Interviewer: The binder covers a stretch of β-sheet on a putative nickel-responsive regulator, including a strand along its edge.

The target sequence is: MNEITRFGVSLPTDLLESFDTQIDKMGYGNRSKAIADLIRNSMIDDAWDTGQGEVVGIVTMVYDHHTSDTVNKLLTLQHDSHVTIYSTMHIHLDHDNCLEILAIRGSPAEVRKFSDATKSVRGVKHSGLVVTSKEL

The starting minibinder, of 89 residues, is: DDDDDDKIYVNLTARLPKNDEEERKLMIDILKLILKVVKKFLDDEEAEVIEKAIEELKESIKRPEPGRFRKYFESDDGRVKVEIELFVN

Backbone model:
């Protein structure tokens, strides 16, 4: 059970209407959940300050699956990492592009290290990290 | 241009806790959100197959039996295939 803190903000109406439209297209059920995700994403761009507890990270990557060296390096990173991989989603986008999405758990430092290592693998065209926290 | 070389395969594997309903729900909600984002990059026919997968994930929250669950979805022409494998333990 997570505790909930209430607060209020004042925003330009057109900005908030655009935000509501966008998060509805993204499948959010409410504004609070979407805002929590934005806050978490902003904190990934800045270093997390505590490193305490565990977070769930969503690591995305796009790569060419015809490059076996890339696939082998990614598997090695997953095997050698201290994160727990909860879920994998592999999507064959087209002939030259695979999208892979990993849901992982670990400390903020471990999750960031895994994401950074994935980004550095030759053959990874794009990568991203979204962090969620049970503490938030 | 619409041949078999452009088939889309979605393979989702997840390990879900049996005894922590709130964590299981959070994990599944995250997966549904990811699928909705993926859906934005697909045409309407492909997106319908993803919507079926999202509905299956919604139902899995209600079935906390230990074990492996596998579900498979495919468009009529076979261009979009979705496999979901859940391990509840």
């Amino acid at each position: 059970m997570n505790e909930i803190t209430r607060f209020g903000v004042s925003l330009p109406t057109d900005l908030l209407e655009s935000f509501d439209t966008q998060i509805d297209k993204m499948g959010y059920g409410n504004r609070s959940k979407a805002i929590a995700d934005l806050i978490r994403n902003s904190m990934i761009d800045d270093a997390w300050d505590t490193g305490q507890g565990e977070v769930v990270g969503i690591v995305t990557m796009v790569y060419d699956h015809h490059t076996s060296d890339t696939v082998n390096k990614l598997l090695t990173l997953q095997h050698d990492s201290h994160v727990t991989i909860y879920s994998t989603m592999h999507i064959h986008l087209d002939h030259d592009n695979c999208l892979e999405i990993l849901a992982i758990r670990g400390s903020p430092a471990e999750v960031r290290k895994f994401s950074d290592a994935t980004k550095s693998v030759r053959g990874v065209k794009h990568s991203g990290l979204v962090v969620t926290s049970k503490e938030l | 241009d619409d041949d078999d070389d452009d088939k889309i395969y979605v393979n989702l594997t997840a390990r879900l806790p049996k005894n922590d309903e709130e964590e299981r729900k959070l994990m599944i909600d995250i997966l549904k959100l990811i699928l909705k984002v993926v859906k934005k990059f697909l045409d309407d026919e492909e997106a319908e197959v993803i919507e079926k997968a999202i509905e299956e994930l919604k139902e899995s929250i209600k079935r906390p039996e230990p074990g492996r669950f596998r579900k498979y979805f495919e468009s009529d022409d076979g261009r979009v295939k979705v496999e979901i494998e859940l391990f509840v333990n």

How do they meet?

Designer: The binder's first strand pairs with the target's edge strand, from Tyr86 to His92, through backbone hydrogen bonds. Its first helix lies across target Ile58, Met89, Ile91 and Ile101. All structures and outcomes here are computed, with no experimental confirmation.

Interviewer: Each design is compared with its parent, the best so far. What does binder leucine 33 to isoleucine do?

Designer: Leu33, in the first helix, has no steady target contact. The design ranks about the same. Ile33 finds no partner either, and the parent stays.

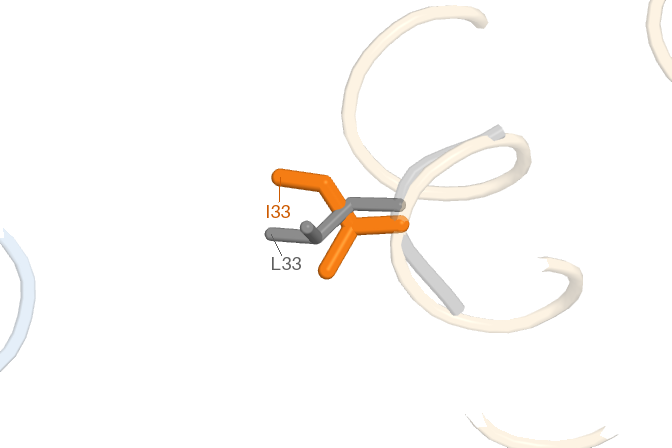
Leucine 33 to isoleucine, old binder overlaid on the new pose, with old side chains gray, new ones orange and target residues blue, though none is close enough here. Only one of the repeated predictions is pictured each time, with dashes for its possible hydrogen bonds; a bond that most other predictions lack is treated as absent in the text.

Interviewer: And glutamate 22 to isoleucine?

Designer: Glu22, on the same helix, also lacks a lasting contact. Predicted binding is essentially unchanged. Ile22 gains nothing, while binder Ile30 loses touch with target Ile58. The mutation is dropped.

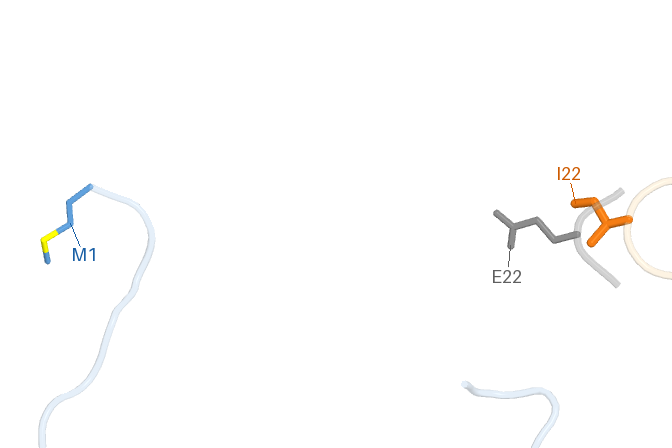
Glutamate 22 to isoleucine, with target Met1.

Interviewer: What about glutamate 22 to phenylalanine with glutamate 23 to histidine?

Designer: Glu22 is unengaged, but Glu23 forms a salt bridge with target Arg105. This design ranks lower and is set aside. Its placement is too uncertain to describe contacts, and neither mutation can be blamed individually.

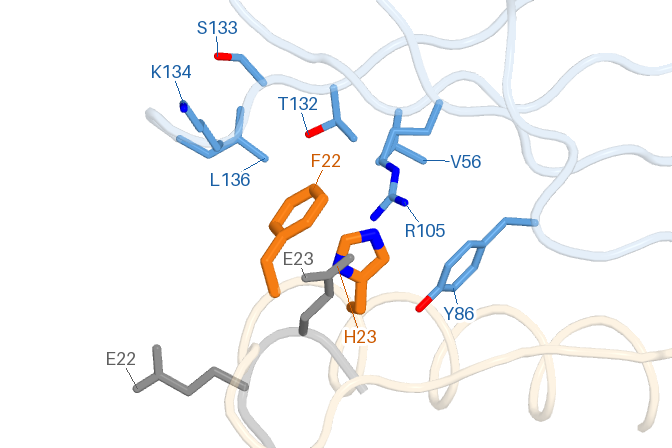
Glutamate 22 to phenylalanine and glutamate 23 to histidine, with target residues including Tyr86, Arg105 and Lys134.

Interviewer: On the binder's first strand, asparagine 11 to histidine?

Designer: Asn11 shares a backbone hydrogen bond with target His90. The ranking holds level, so the parent remains. His11 keeps that bond, which needs no particular side chain.

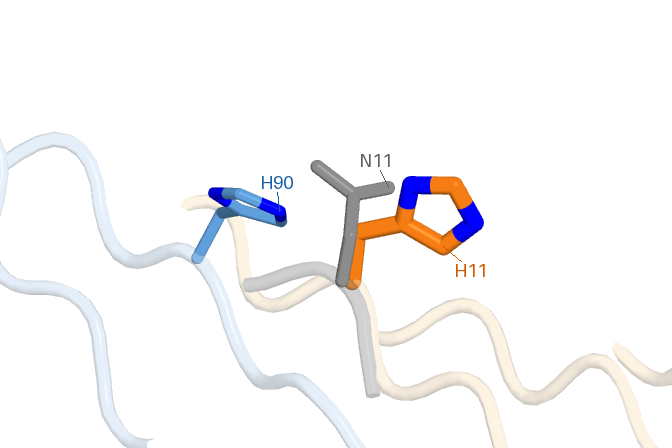
Asparagine 11 to histidine, with target His90.

Interviewer: Next door, valine 10 to isoleucine?

Designer: Val10 rests against target Met89 and Ile91. The design is predicted to bind about as well. Ile10 meets the same residues, so its extra carbon seems to add little. Valine stays.

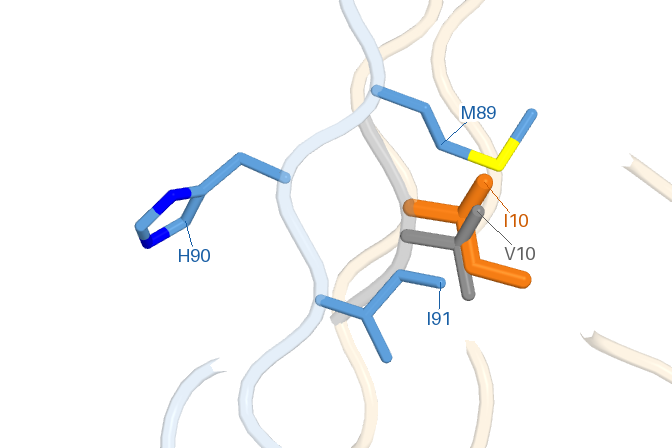
Valine 10 to isoleucine, with target Met89, His90 and Ile91.

Interviewer: How about glutamate 23 to phenylalanine?

Designer: That removes the salt bridge to target Arg105. The design is predicted to bind far more tightly and becomes the parent. Phe23 lies against target Tyr86, suggesting that nonpolar packing is worth more here than an exposed charge pair. Along the helix, binder Leu33, Val37 and Val38 gain contact with target Ile58, Ile101 and Met89 respectively, while binder Leu35 leaves Met89.

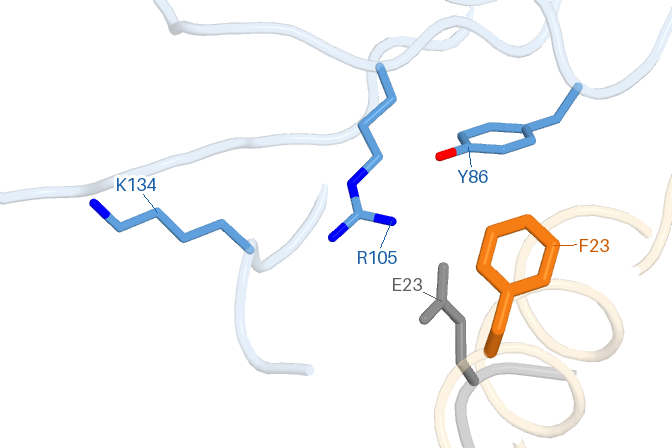
Glutamate 23 to phenylalanine, with target Tyr86, Arg105 and Lys134.

Interviewer: What of isoleucine 30 to glutamate with phenylalanine 41 to methionine?

Designer: In this parent's first helix, Ile30 touches target Val56 and Ala103, and Phe41 covers target Val62, Leu93 and Leu99. Predicted binding is weaker, so neither mutation is kept. Glu30 meets target Ile58 and Ala103 and hydrogen-bonds to Ser87, which loses its bond to binder Thr13. Met41 retains only target Leu99. Reduced hydrophobic coverage is a plausible cause.

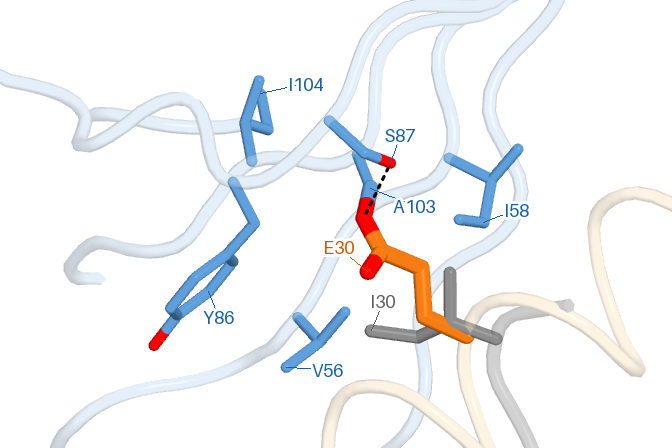
Isoleucine 30 to glutamate, with target residues including Val56, Ile58, Ser87 and Ala103.

Interviewer: And phenylalanine 41 to methionine alone?

Designer: The ring being replaced spans that same target patch. This design also ranks below the parent, so the mutation is costly by itself. Met41 again reaches only target Leu99; a slender, flexible chain probably cannot cover what a broad ring does.

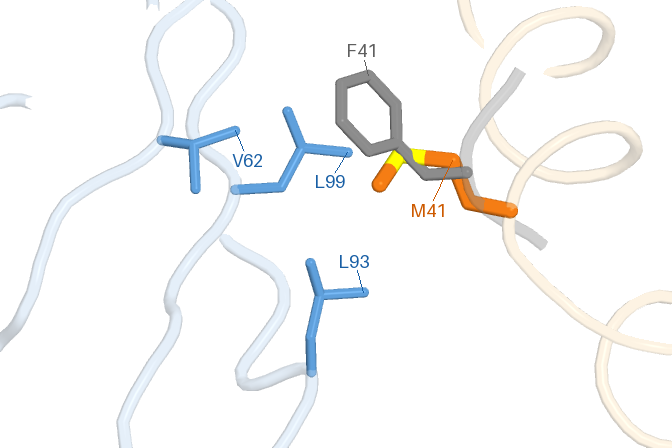
Phenylalanine 41 to methionine, with target Val62, Leu93 and Leu99.

Interviewer: What happens with aspartate 4 to threonine and phenylalanine 41 to aspartate?

Designer: Asp4 sits in a loop without a steady partner, and Phe41 has its hydrophobic patch. The pair is predicted to bind far worse, and no reliable pose emerges. A charge facing nonpolar side chains is a likely problem, though the mutations are not separated.

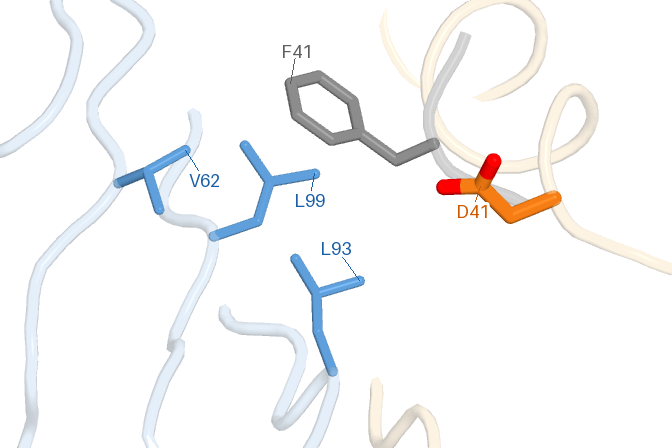
Phenylalanine 41 to aspartate, overlaid on the parent's pose, with target Val62, Leu93 and Leu99.

Interviewer: And phenylalanine 41 to isoleucine with isoleucine 54 to threonine?

Designer: Phe41 sits as before, while Ile54, in the second helix, grazes target Met89. The design ranks far lower. Ile41 keeps target Leu93 and Leu99 but misses Val62, Thr54 still grazes Met89, and binder Asp5 gains a hydrogen bond to target His95. Losing the ring may matter, as may a polar threonine disturbing the binder's own packing. Phe41 stays.

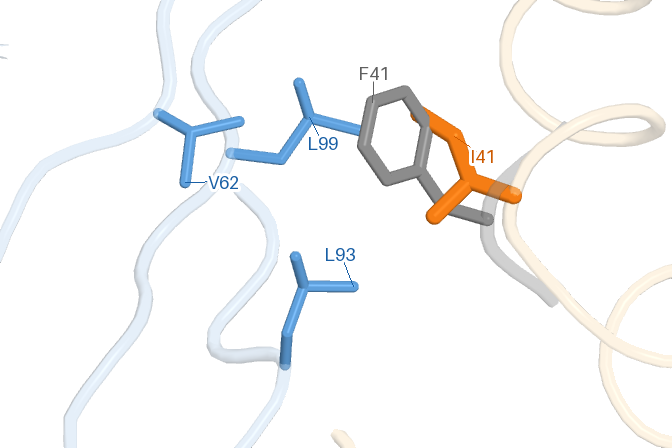
Phenylalanine 41 to isoleucine, with target Val62, Leu93 and Leu99.

Interviewer: Back on the strand, valine 10 to glutamate with leucine 12 to tyrosine?

Designer: Both old residues contact target Met89, and Val10 also meets Ile91. Predicted binding is far weaker, and the pair is discarded. With no trustworthy pose, I can only infer that a charge, a hydroxyl or both suit this greasy surface poorly.

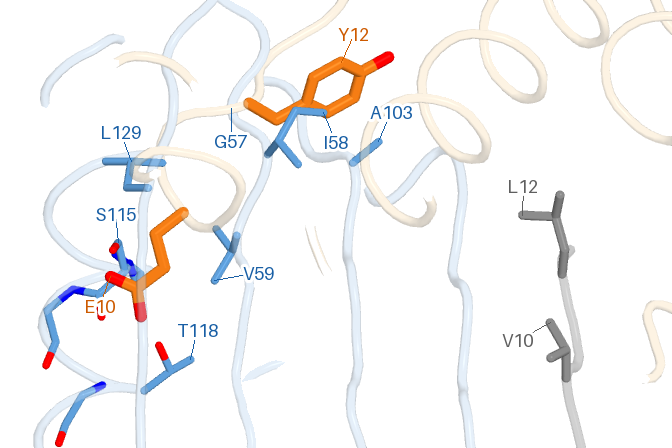
Valine 10 to glutamate and leucine 12 to tyrosine, overlaid on the parent's pose, with target residues including Ile58, Val59 and Phe114.

Interviewer: What about leucine 12 to phenylalanine?

Designer: Leu12 leans on target Met89. This design ranks higher and becomes the parent. Phe12 extends across target Ser87, Thr88 and Met89, probably filling the space better without adding a polar group. Binder Ala14 and Ile50 gain contact with target Ser87 and Met89 respectively, although binder Thr13 loses its bond to Ser87 and binder Val38 leaves Met89.

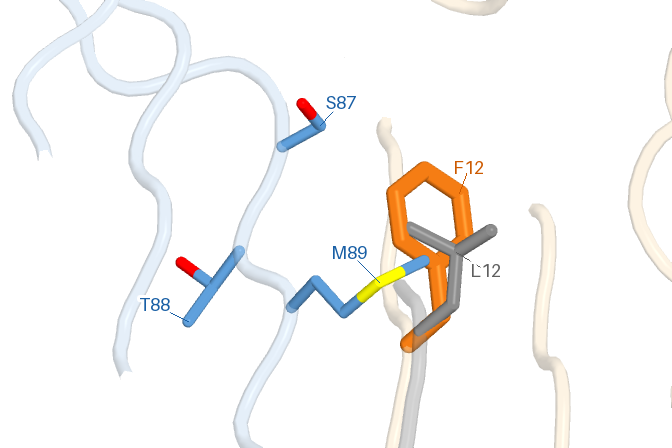
Leucine 12 to phenylalanine, with target Ser87, Thr88 and Met89.

Interviewer: And aspartate 5 to serine with threonine 13 to serine?

Designer: Asp5, in a loop, touches and hydrogen-bonds to target His95; Thr13 pairs with the backbone of target Thr88. The ranking hardly moves, leaving the parent in place. Ser13 preserves the pairing, while Ser5 lets go of His95, suggesting that contact is dispensable.

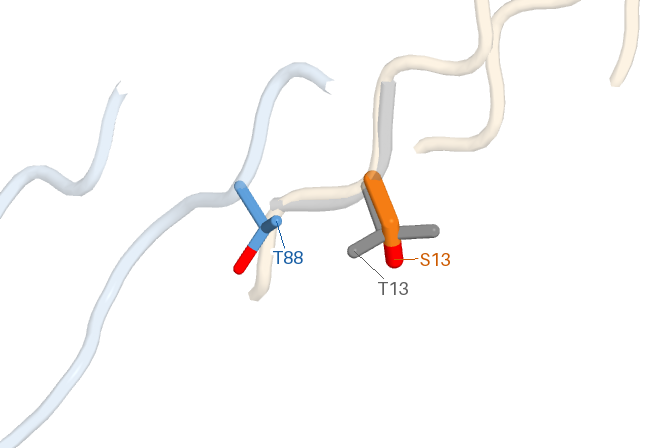
Threonine 13 to serine, with target Thr88.

Interviewer: How does asparagine 11 to tyrosine with leucine 33 to arginine fare?

Designer: Asn11 pairs with target His90, and Leu33 now just brushes target Ile58 and Thr132. Predicted binding is similar, so neither is adopted. Tyr11 keeps the backbone bond, and Arg33 rests on Ile58, presumably through its hydrocarbon stem.

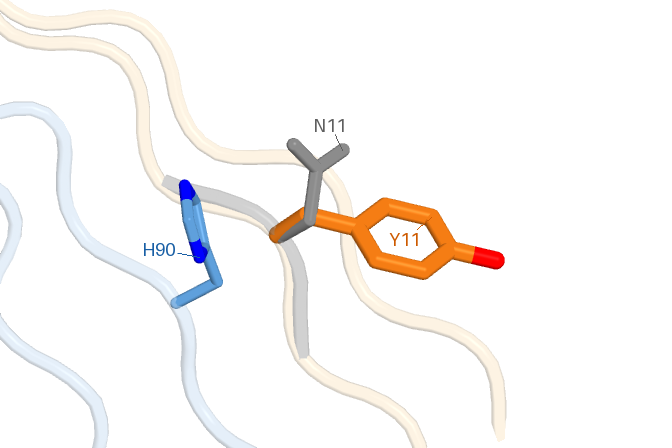
Asparagine 11 to tyrosine, with target His90.

Interviewer: What about isoleucine 8 to threonine with aspartate 29 to tyrosine?

Designer: Ile8, on the strand, lightly contacts target Ile91, His92 and Leu93; Asp29, on the first helix, forms a salt bridge with target Lys134. The design is predicted to bind worse and is dropped. Thr8 no longer reaches Leu93, and Tyr29 trades the bridge for contact with target Thr132. Binder Ile30 gains target Ala103, while binder Ile50 loses target Met89. Either the lost charge pair or the more polar strand could be responsible.

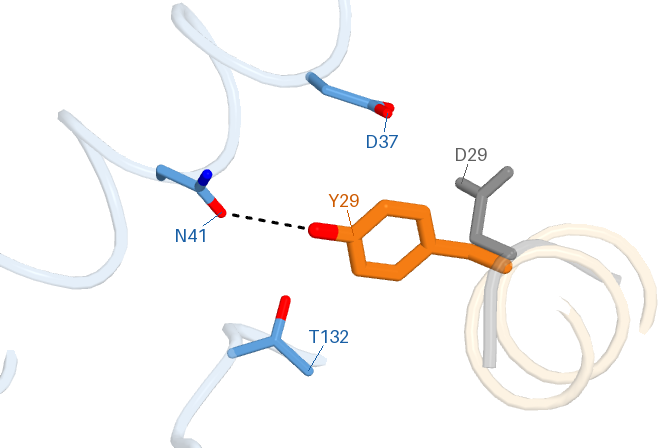
Aspartate 29 to tyrosine, old binder overlaid on the new pose, with target Asp37, Asn41 and Thr132.

Interviewer: And alanine 14 to valine with phenylalanine 23 to valine?

Designer: Ala14 touches target Ser87, and Phe23 now lies against target Tyr86 and Arg105. The design is predicted to bind better, and both mutations are kept. Val14 stays on Ser87, Val23 retains Tyr86, and binder Val38 regains target Met89. Valine's preference for strands may help at position 14, but the contacts do not clearly explain the gain, and neither mutation earns the credit alone.

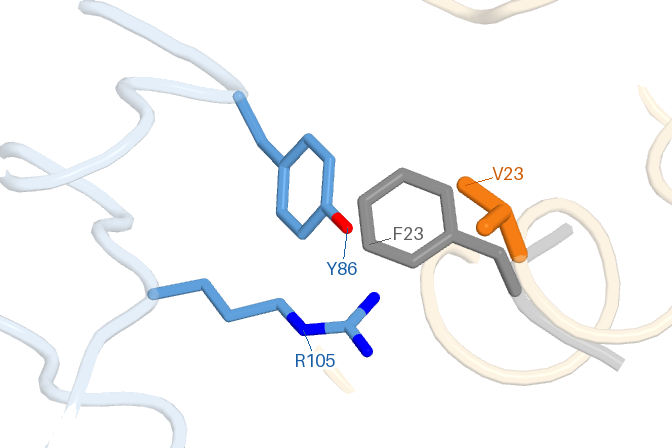
Phenylalanine 23 to valine, with target Tyr86 and Arg105.

Interviewer: Which design ranks highest overall?

Designer: That one, carrying Phe12, Val14 and Val23. It ranks far above the start, with a confidently predicted interface.

Its sequence is: DDDDDDKIYVNFTVRLPKNDEEVRKLMIDILKLILKVVKKFLDDEEAEVIEKAIEELKESIKRPEPGRFRKYFESDDGRVKVEIELFVN

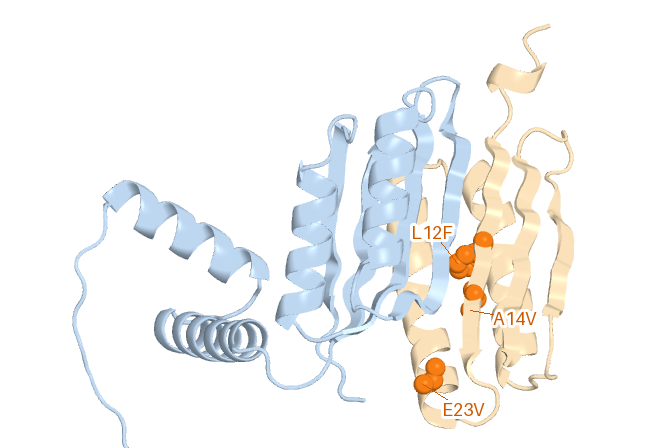
The final complex, with the target pale blue, the binder pale orange and side chains that differ from the start as orange spheres.

Interviewer: So what does this target want from a binder?

Designer: The predictions favor backbone pairing through binder positions 9, 11, 13 and 15, with some side-chain freedom at 11 and 13. Between them, they favor nonpolar residues: valine or isoleucine at 10 and phenylalanine at 12 over target Met89, with valine fitting at 14.

On the binder's helix, they favor a hydrophobic residue at 23 against target Tyr86, not necessarily aromatic, and phenylalanine at 41 over target Val62 and Leu99. Nonpolar residues at 26, 27, 30, 34, 37 and 38 extend the cover, and binder Asp29 pairs with target Lys134. The predictions argue against giving up the ring at 41 and, less certainly because those mutations come paired with others, against a negative charge at 10 or replacing Asp29.